The target here is the transcriptional activator HlyU from Pseudomonadota, a bacterial DNA-binding regulator; the chain shown may be one domain of it. The binder is an antibody Fv, with a heavy chain (H:) and a light chain (L:). Structures and binding outcomes alike are a prediction model's reasonable guesses, and nothing here has been measured.

Target sequence: MFHCIVLDMSKLENTNIKVSSSSLNELQTRAASVAEQLALLSNTNRLLVLCHLLEGEQSVGDLQSQLELSQSALSQHLSKLRDAGMVATRRDRQTIFYRIADPRVQEMMEALYRIYCV

Starting design: VH: QVQLVQSGAEVKKPGASVKVSCKASGYTFTDYYINWVRQAPGQGLEWMGWINPGIGLMNYAQKVQGRVTMTADTSTSTAYMDLRSLRSDDTAVYYCARQGSSQSEPYTRRMDVWGQGTTVTVSS VL: DIVMTQTPLSLSVTPGQPASISCKSSQSLLDREGINELYWYLQKPGQPPQLLIYEASNRASGVPDRFSGSGSGTDFTLKISRVEAEDVGIYYCMQNLLYPLTFGQGTKVEIK

Predicted structure:
């Protein structure tokens, strides 16, 4: 259940207060933001990239071998995740490592991990 | 009532390892991350990483990646931070701090309770 | 990494007078939900840090109302309306928008 999408209904139980138009605008904005993040995860390979990164940072080569993707296909997926702020990089000599950069993405992936992998 | 109690001070030589413990009480241990934060003498605070005891996942700061292992024993509600290949610039006070997760009540993302700190001195 | 810059680094205050500490981040701390991921801690002498303010403006449990946080985006302020002797220590801002979590350099508050 999405706490930020579902208003605290206990407040409504004790009053005759109606949800205002500004509260509806806030709810719609939050839903749109969540929908944008979920759209990025709706690709199997991007979802699997994030699943692997839950276990720690990984090089592009390691991710490629685990996903059985061409380097160019993987690079496009990583670029989309990076442009969205979901992942970040570091360089160690000639090797580039990826990690989850956003704690909210970490928490979302942990929730999925609890449901499907534990 | 919510409390984090850390192990005692350690003196180590360069190249050795240290393992600091952090025992939690007064709350559901598996509902919270445990962060590790260190403070070199006269310096500010530096985040080292966290462990999520509920699912066994960790996230380490790049500066200590490869030298640190964070573990948790849910049967004793105790988190551990093991730092290897110690250098003199690892001399610091090491703190554990709990942080709410999606499982905590209330759901929060703040480090609200800290351990008392463990002084680790690395000298030749 | 998000760099957190505090000013001043040291502050000497006459008891009962106000104090103000600035924290600036190298990028906006607003998350997708419109929440500023900015936190204030006080480290009193010989003690661990303690949480004062979370999400830029909310006082933690047990924190006196003379402490207030404000700001948004990249510019944040902690104010103490009337400094007391127990308020001495080092004040840190921290961000939790992106890993790694990062702290400001600290602002030492002393009584004059």
């Amino acid at each position: 259940m999405f706490h930020c999408i579902v208003l605290d209904m206990s407040k409504l139980e004790n009053t005759n207060i109606k949800v205002s138009s500004s509260s509806l605008n806030e709810l719609q904005t939050r839903a749109a933001s969540v929908a944008e993040q979920l759209a990025l995860l709706s690709n199997t390979n991007r979802l699997l990239v994030l699943c692997h990164l839950l276990e720690g940072e990984q090089s592009v080569g390691d991710l490629q071998s685990q996903l059985e993707l061409s380097q160019s296909a993987l690079s496009q997926h990583l670029s989309k995740l990076r442009d969205a702020g979901m992942v970040a990089t570091r360089r160690d000599r000639q090797t580039i490592f990826y990690r989850i950069a956003d704690p909210r993405v970490q928490e979302m992936m942990e929730a999925l991990y609890r449901i499907y992998c534990v | 009532q919510v409390q984090l109690v850390q192990s005692g001070a350690e003196v180590k030589k360069p190249g050795a390892s240290v393992k600091v413990s952090c025992k939690a009480s007064g709350y559901t241990f598996t509902d919270y991350y445990i962060n590790w934060v260190r403070q070199a003498p006269g310096q500010g605070l530096e985040w080292m990483g966290w462990i999520n005891p509920g699912i066994g996942l960790m996230n380490y700061a790049q500066k200590v990646q490869g030298r640190v292992t964070m573990t948790a024993d849910t049967s004793t509600s105790t988190a551990y931070m093991d730092l290897r290949s110690l250098r003199s610039d690892d001399t610091a006070v090491y703190y554990c701090a709990r942080q709410g997760s999606s499982q905590s009540e209330p759901y929060t993302r703040r480090m609200d309770v800290w351990g008392q700190g463990t002084t680790v001195t690395v000298s030749s | 990494d998000i760099v957190m810059t505090q000013t001043p680094l040291s502050l000497s205050v006459t008891p009962g007078q106000p104090a103000s500490i600035s924290c600036k981040s190298s990028q906006s701390l607003l998350d997708r939900e419109g929440i500023n991921e900015l936190y204030w801690y006080l480290q009193k002498p010989g003690q661990p840090p303690q949480l004062l303010i979370y999400e830029a403006s909310n006082r933690a449990s047990g924190v006196p109302d003379r402490f207030s946080g404000s700001g948004s985006g990249t510019d944040f302020t902690l104010k103490i309306s009337r400094v007391e002797a127990e308020d001495v220590g080092i004040y840190y801002c921290m961000q939790n928008l992106l890993y790694p979590l990062t702290f400001g350099q600290g602002t030492k508050v002393e009584i004059k």

Residues are numbered sequentially along each chain, not by an antibody numbering scheme.

In the starting model, the heavy chain lies along a target helix running through Gln106, Glu107, Glu110, Tyr113 and Arg114. H:Tyr33 and H:Asn52 hydrogen-bond to Glu110, H:Tyr107 hydrogen-bonds to Glu107, and H:Arg109 forms a salt bridge with Glu107. H:Leu57 reaches a neighboring patch at Leu54. The light chain covers the loop just before the helix: L:Tyr99 lies over Ala101, Asp102, Pro103 and Gln106, and L:Glu37 pairs with Arg104. L:Arg32 reaches toward Glu36, Gln37 and Ala84. The site thus mixes acidic residues, arginines and small greasy patches.

## Candidate 1: L:p.Tyr99Phe

Problem: How does the L:p.Tyr99Phe variant, altered in CDR-L3, stack up against the starting design on binding?

Solution: Roughly level, by prediction, so the starting design remains the best design so far. L:Tyr99 shares a backbone hydrogen bond with target Ala101 and lies against Ala101, Asp102, Pro103 and Gln106. L:Phe99 keeps that bond and most of that surface, touches Ile100, and adds a backbone hydrogen bond to Arg99. Meanwhile H:Ile55 loses its contact with Arg114. The mutation removes only a hydroxyl, which made no hydrogen bond to the target in the model, and that may be why little changes.

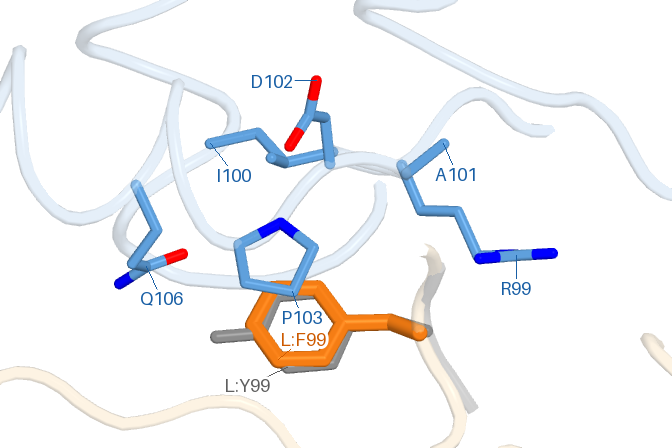
Close-up of L:p.Tyr99Phe with target residues Arg99, Ile100, Ala101, Asp102, Pro103 and Gln106; the old side chain is gray, the new one orange and the target's residues blue. Dashes in these pictures mark polar contacts in a single prediction; only those that persist from model to model count as bonds in the text.

## Candidate 2: H:p.Leu57Phe

Problem: Relative to the best design so far, is the H:p.Leu57Phe variant, altered in CDR-H2, a tighter or a looser binder of the target?

Solution: Tighter, the model predicts, and this mutation is carried forward. H:Leu57 meets only target Leu54. H:Phe57 still covers Leu54 and also reaches Glu55 and Tyr113. The likely reason is size: a larger, aromatic side chain fills more of this patch than leucine does.

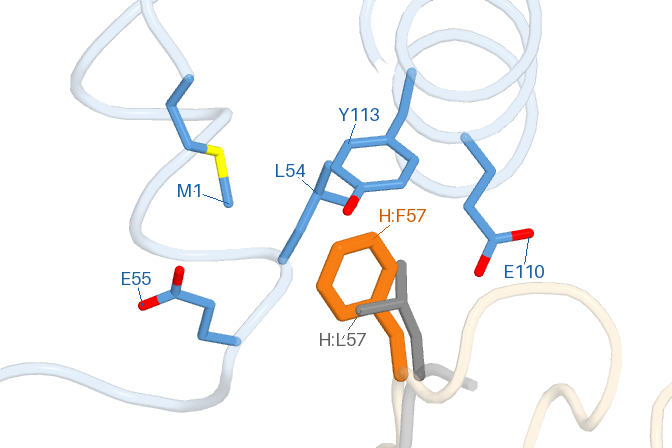
Close-up of H:p.Leu57Phe with target residues Met1, Leu54, Glu55, Glu110 and Tyr113.

## Candidate 3: H:p.Tyr33Leu

Problem: Which direction does binding move with H:p.Tyr33Leu, a mutation in CDR-H1?

Solution: Sharply downward, in the prediction, so the best design so far is unchanged. H:Tyr33 rests against target Glu107 and Glu110 and hydrogen-bonds to Glu110. With leucine the model cannot place this part of the interface reliably, so no new contacts can be read. Leucine has neither a hydroxyl nor an aromatic ring, a poor exchange, presumably, beside two acidic residues.

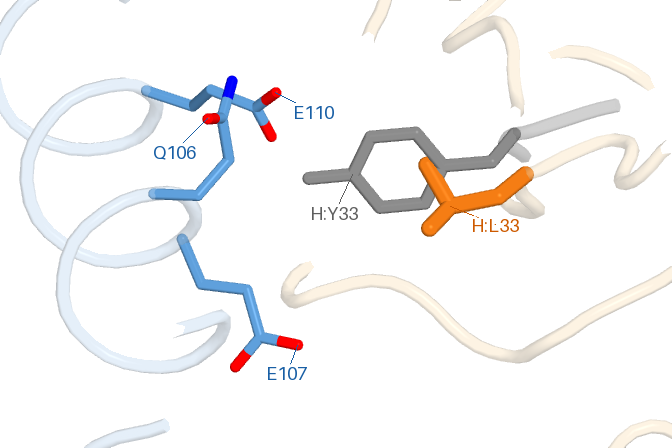
Close-up of H:p.Tyr33Leu with target residues Gln106, Glu107 and Glu110.

## Candidate 4: H:p.Gly54Met

Problem: Is H:p.Gly54Met, in CDR-H2, harmful or helpful?

Solution: Harmful, apparently, with weaker binding predicted; the mutation is dropped. H:Gly54 only grazes target Arg114, while H:Met54 lies firmly against it. The neighboring H:Ile55, however, gives up its own contact with Arg114. The bulkier side chain may simply displace a neighbor, taking over a contact instead of adding one.

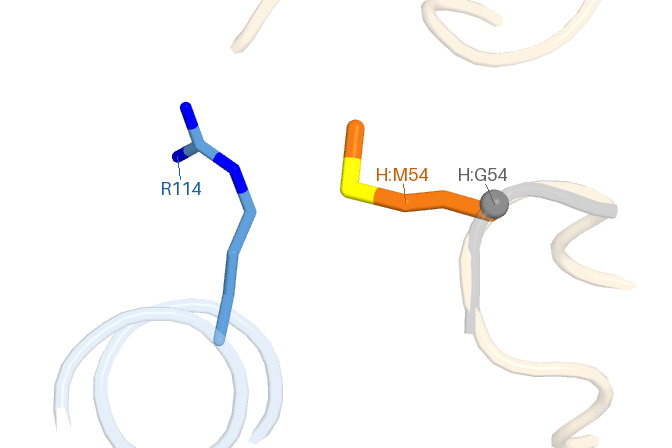
Close-up of H:p.Gly54Met with target residue Arg114.

## Candidate 5: L:p.Tyr99Phe again, now beside H:Phe57

Problem: How does the L:p.Tyr99Phe variant stack up against the best design so far, which now carries H:Phe57?

Solution: Ahead of it, according to the model, and the mutation is carried forward. In this background L:Tyr99 touches only target Ala101 and Pro103. L:Phe99 spreads over Ile100, Ala101, Asp102, Pro103 and Gln106, keeps the backbone hydrogen bond with Ala101, and adds one to Arg99. H:Trp50 also meets Pro103 and H:Asn52 meets Glu110, though L:Glu33 loses a backbone hydrogen bond to Arg30. An all-carbon ring seems to suit this partly greasy loop. Why the same mutation was level in the starting design is not settled by the contacts.

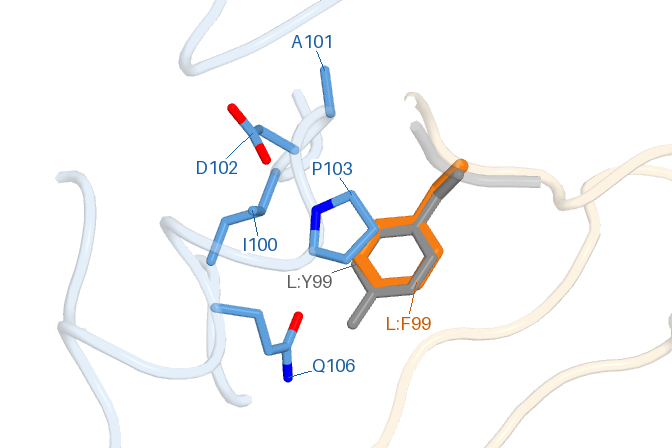
Close-up of L:p.Tyr99Phe with target residues Ile100, Ala101, Asp102, Pro103 and Gln106.

## Candidate 6: H:p.Trp50Tyr/H:p.Gln99Met/H:p.Gln103Ser

Problem: Relative to the best design so far, is the H:p.Trp50Tyr/H:p.Gln99Met/H:p.Gln103Ser variant, with one mutation in CDR-H2 and two in CDR-H3, a tighter or a looser binder of the target?

Solution: Looser, by prediction, and none of the three is kept. H:Trp50 lies on target Pro103 and Gln106, but H:Tyr50 only skims them. H:Gln103 leans on Arg114, and H:Ser103 hardly reaches it. Position 99 has no steady target contact either way. H:Ser102 gains contact with Glu107 while H:Tyr33 loses it. Two side chains shrink, which may thin the interface, but the blame cannot be divided among the three.

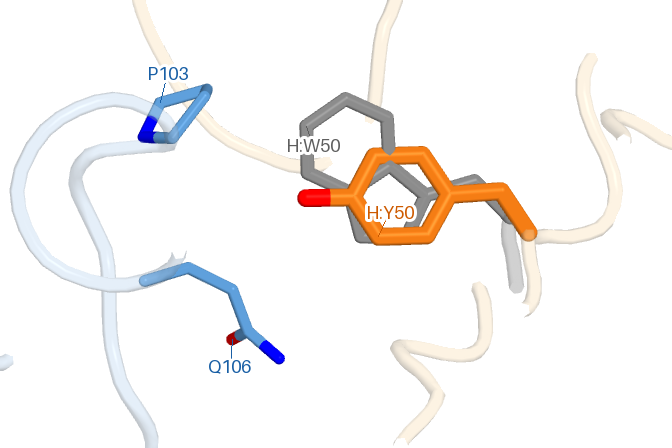
Close-up of H:p.Trp50Tyr with target residues Pro103 and Gln106.

## Candidate 7: H:p.Tyr33Phe

Problem: Which direction does binding move with H:p.Tyr33Phe, in CDR-H1?

Solution: Downward, and by a large predicted margin; tyrosine stays. H:Phe33 still touches target Glu107 but loses both the hydrogen bond to Glu110 and the contact with it. H:Trp50 also lets go of Gln106. Since this mutation removes just the hydroxyl, the result suggests that the polar group matters here and that an aromatic ring alone is not enough.

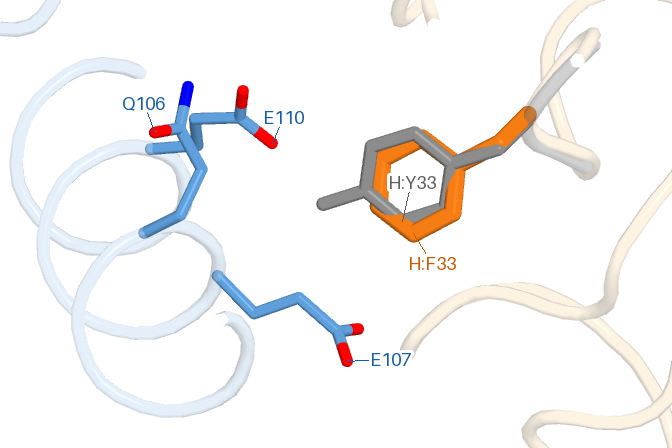
Close-up of H:p.Tyr33Phe with target residues Gln106, Glu107 and Glu110.

## Candidate 8: L:p.Pro100Ser

Problem: Is L:p.Pro100Ser, in CDR-L3, harmful or helpful?

Solution: Harmful, apparently, and the predicted loss is large, so proline remains. L:Pro100 has no steady contact with the target, and with serine the model gives no reliable placement to compare. Lost contacts therefore cannot explain the result. Proline is unusually rigid, so it may help hold the loop in shape next to L:Phe99.

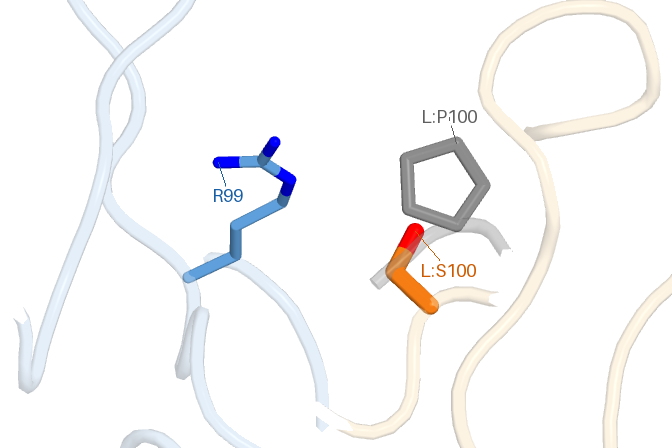
Close-up of L:p.Pro100Ser with target residue Arg99, the variant laid onto the earlier design's pose.

## Candidate 9: H:p.Met58Gln/L:p.Asn96Asp/L:p.Leu97Gln

Problem: How does the H:p.Met58Gln/L:p.Asn96Asp/L:p.Leu97Gln variant, with one mutation in CDR-H2 and two in CDR-L3, stack up against the best design so far?

Solution: Ahead of it, in the model's estimate, and all three mutations are carried forward together. Their direct contacts are faint before and after. Position H:58 skims target Leu54 and Gln106, losing a light touch on Glu55; L:96 stays near Pro103; L:97 stays near Ala101, Asp102 and Pro103. Elsewhere, L:Arg32 gains a backbone hydrogen bond to Ser33, and H:Gln65 loses contact with Glu57. These small shifts do not explain the gain, and no single mutation can claim it.

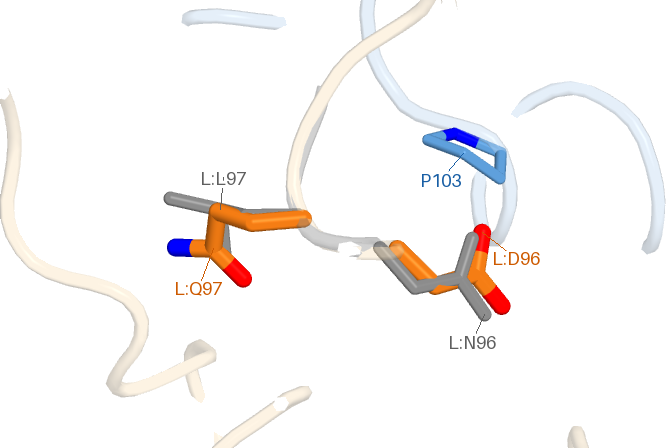
Close-up of L:p.Leu97Gln and L:p.Asn96Asp with target residue Pro103.

## Candidate 10: L:p.Arg32Tyr

Problem: Relative to the best design so far, is the L:p.Arg32Tyr variant, altered in CDR-L1, a tighter or a looser binder of the target?

Solution: Looser, the prediction says, so arginine is retained. L:Arg32 forms a salt bridge with target Asp102, hydrogen-bonds to the backbone of Ala84, and lies against Gln37. L:Tyr32 keeps Gln37 and gains contact with Ser33 and Val34, but the salt bridge and hydrogen bonds disappear. Tyrosine carries no positive charge to pair with Asp102, which probably outweighs the added surface.

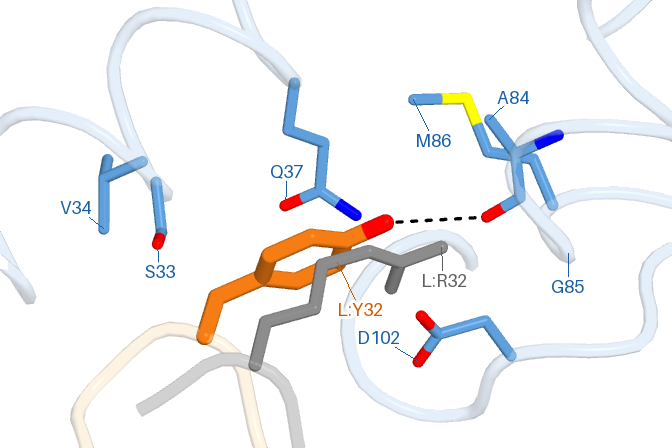
Close-up of L:p.Arg32Tyr with target residues Ser33, Val34, Gln37, Ala84, Gly85, Met86 and Asp102.

## Candidate 11: H:p.Tyr33Glu/H:p.Phe57Asp/H:p.Tyr107Gly

Problem: Which direction does binding move with H:p.Tyr33Glu/H:p.Phe57Asp/H:p.Tyr107Gly, one mutation in each heavy-chain CDR?

Solution: Steeply downward, by prediction, and all three are discarded. The originals are busy: H:Tyr33 works on target Glu107 and Glu110, H:Phe57 covers Leu54, Glu55 and Tyr113, and H:Tyr107 touches His3 and hydrogen-bonds to Glu107. The model cannot place the replacements with confidence. Two of them bring negative charge toward acidic target residues, where repulsion is likely, and glycine offers no side chain at all. How much each contributes is unknown.

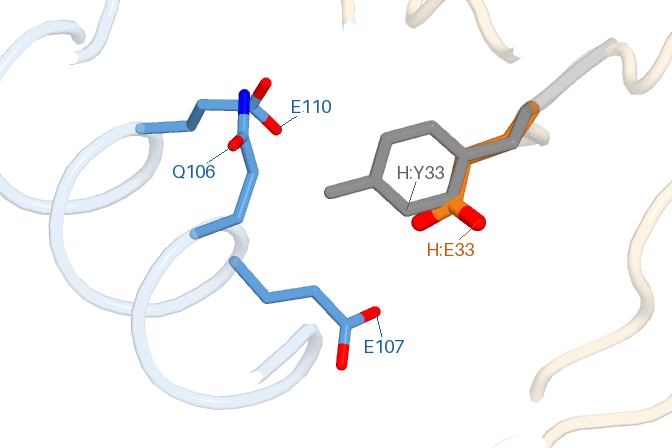
Close-up of H:p.Tyr33Glu with target residues Gln106, Glu107 and Glu110, the variant laid onto the earlier design's pose.

## Candidate 12: H:p.Phe57Leu

Problem: Is H:p.Phe57Leu, which restores the starting residue in CDR-H2, harmful or helpful?

Solution: Harmful, apparently, with a large predicted drop; phenylalanine stays. H:Leu57 keeps target Leu54 but loses Glu55 and Tyr113, mirroring what phenylalanine added earlier. L:Phe99 also loses its side-chain contact with Ala101. Leucine is greasy enough but probably too small to span the patch.

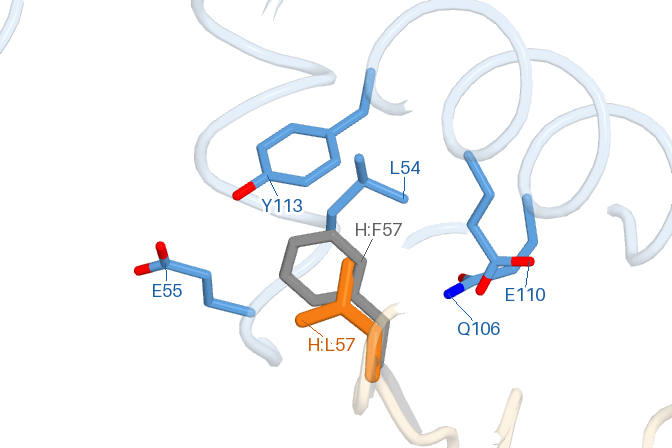
Close-up of H:p.Phe57Leu with target residues Leu54, Glu55, Gln106, Glu110 and Tyr113.

## Candidate 13: H:p.Ser102Tyr

Problem: How does the H:p.Ser102Tyr variant, altered in CDR-H3, stack up against the best design so far?

Solution: Roughly level, as modelled, so the best design so far is left as it was. H:Ser102 just brushes target Glu107. H:Tyr102 lies against Glu107 and Ala111 and adds a backbone hydrogen bond to Glu107. Across the interface, L:Asp31 loses its salt bridge with Arg104. The new contacts and the lost charge pair may roughly cancel.

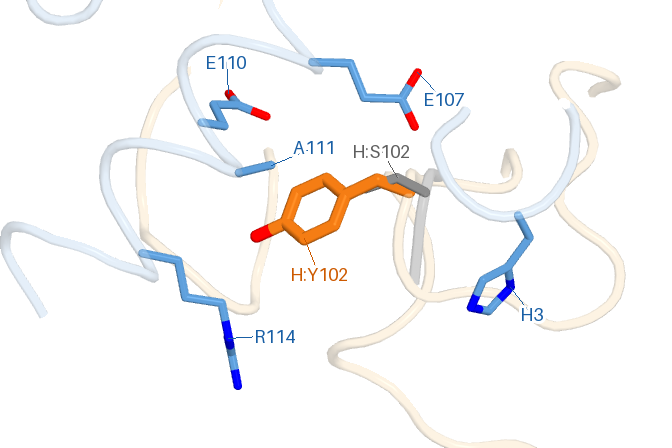
Close-up of H:p.Ser102Tyr with target residues His3, Glu107, Glu110, Ala111 and Arg114.

## Candidate 14: H:p.Phe57Val

Problem: Relative to the best design so far, is the H:p.Phe57Val variant, altered in CDR-H2, a tighter or a looser binder of the target?

Solution: Much looser, by prediction, and the mutation is rejected. H:Phe57 covers target Leu54, Glu55 and Tyr113; with valine, the model offers no dependable placement to read. Valine is smaller still than leucine, so the same shortage of size is a reasonable inference.

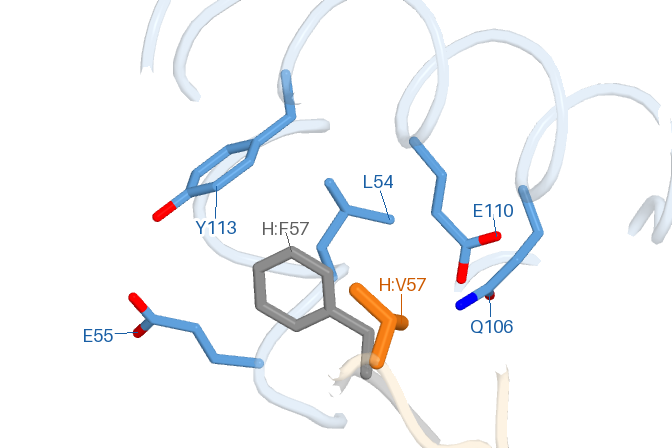
Close-up of H:p.Phe57Val with target residues Leu54, Glu55, Gln106, Glu110 and Tyr113, the variant laid onto the earlier design's pose.

## Candidate 15: L:p.Glu33Trp

Problem: Which direction does binding move with L:p.Glu33Trp, in CDR-L1?

Solution: Downward, the model expects, so glutamate is kept. L:Glu33 lies against target Arg30. L:Trp33 instead covers Val34, Gln37 and Arg104, with a backbone hydrogen bond to Arg30. H:Trp50 and H:Gln99 gain contacts with Glu107, but H:Tyr107 loses its hydrogen bond there. More contact does not mean better predicted binding here; losing a negative charge beside arginine may be part of the cost.

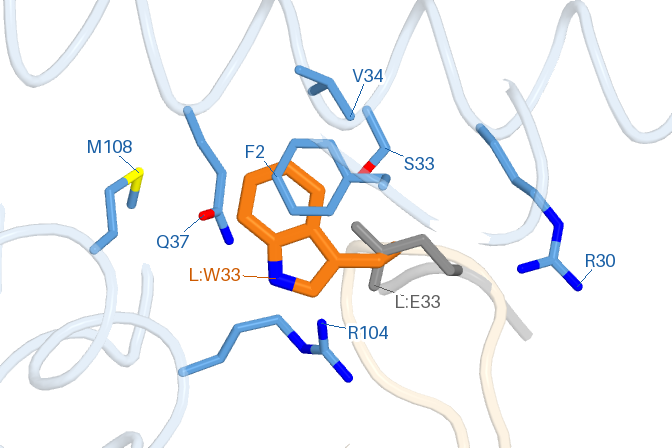
Close-up of L:p.Glu33Trp with target residues Phe2, Arg30, Ser33, Val34, Gln37, Arg104 and Met108.

## Candidate 16: L:p.Phe99Leu

Problem: Is L:p.Phe99Leu, in CDR-L3, harmful or helpful?

Solution: Harmful, apparently, and by a wide predicted margin; phenylalanine stays. L:Leu99 keeps the backbone hydrogen bond with target Ala101 and contact with Ala101 and Pro103, but loses Ile100, Asp102 and Gln106. The backbone bond survives, so the missing aromatic bulk is the likelier problem.

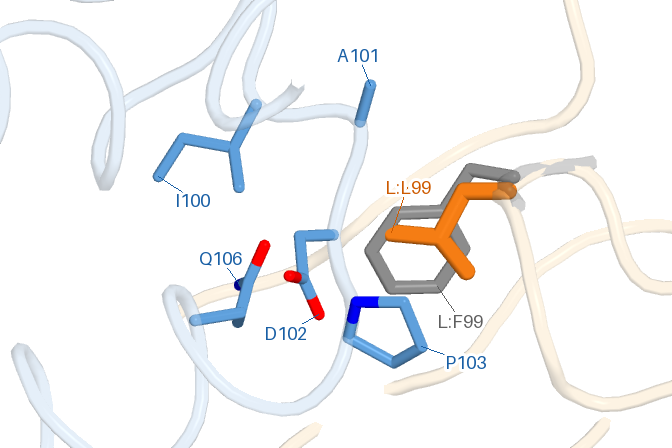
Close-up of L:p.Phe99Leu with target residues Ile100, Ala101, Asp102, Pro103 and Gln106.

## The overall best design

The best design overall is the one reached with candidate 9. It combines H:p.Leu57Phe/H:p.Met58Gln/L:p.Asn96Asp/L:p.Leu97Gln/L:p.Tyr99Phe, and its predicted binding is far better than the starting design's.

Final design: VH: QVQLVQSGAEVKKPGASVKVSCKASGYTFTDYYINWVRQAPGQGLEWMGWINPGIGFQNYAQKVQGRVTMTADTSTSTAYMDLRSLRSDDTAVYYCARQGSSQSEPYTRRMDVWGQGTTVTVSS VL: DIVMTQTPLSLSVTPGQPASISCKSSQSLLDREGINELYWYLQKPGQPPQLLIYEASNRASGVPDRFSGSGSGTDFTLKISRVEAEDVGIYYCMQDQLFPLTFGQGTKVEIK

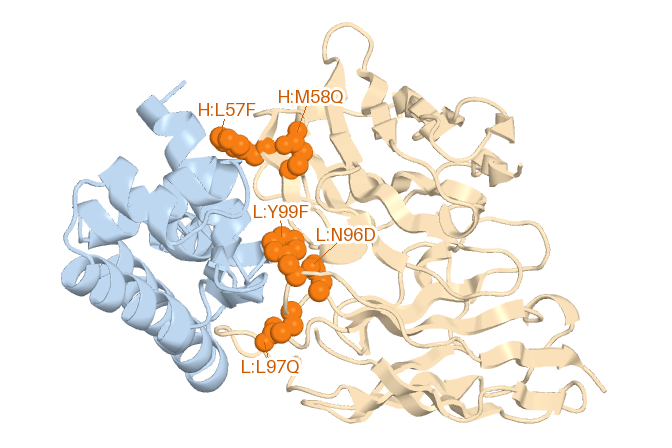
The whole final complex, with the target in pale blue, the binder in pale orange, and the side chains that differ from the starting design as orange spheres.

## What this target wants from a binder

The predictions favor a tyrosine at H:33, facing Glu107 and Glu110. Leucine and phenylalanine both fare far worse, so this position appears to need both ring and hydroxyl. At H:57, they favor a large aromatic side chain over Leu54, Glu55 and Tyr113; leucine and valine fall short. At L:99, phenylalanine suits the Ala101 to Pro103 loop, tyrosine is level or weaker depending on the background, and leucine is much poorer.

Charge matters at the light chain's edge. The predictions favor arginine at L:32, near Asp102, and glutamate at L:33, near Arg30. They also favor keeping L:Pro100, although it has no steady contact of its own.

Some lessons stay tentative. H:Trp50, H:Gln103 and H:Tyr107 look useful from their contacts, but were changed only in groups. The polar trio at H:58, L:96 and L:97 helps as a set, for reasons the contacts do not show.

What to avoid is shrinking the aromatic anchors, and probably placing acids opposite Glu55, Glu107 and Glu110. Nor should added bulk be trusted for its own sake: at H:54 and L:33 it brings new contacts and weaker predicted binding, and at H:102 it brings no gain.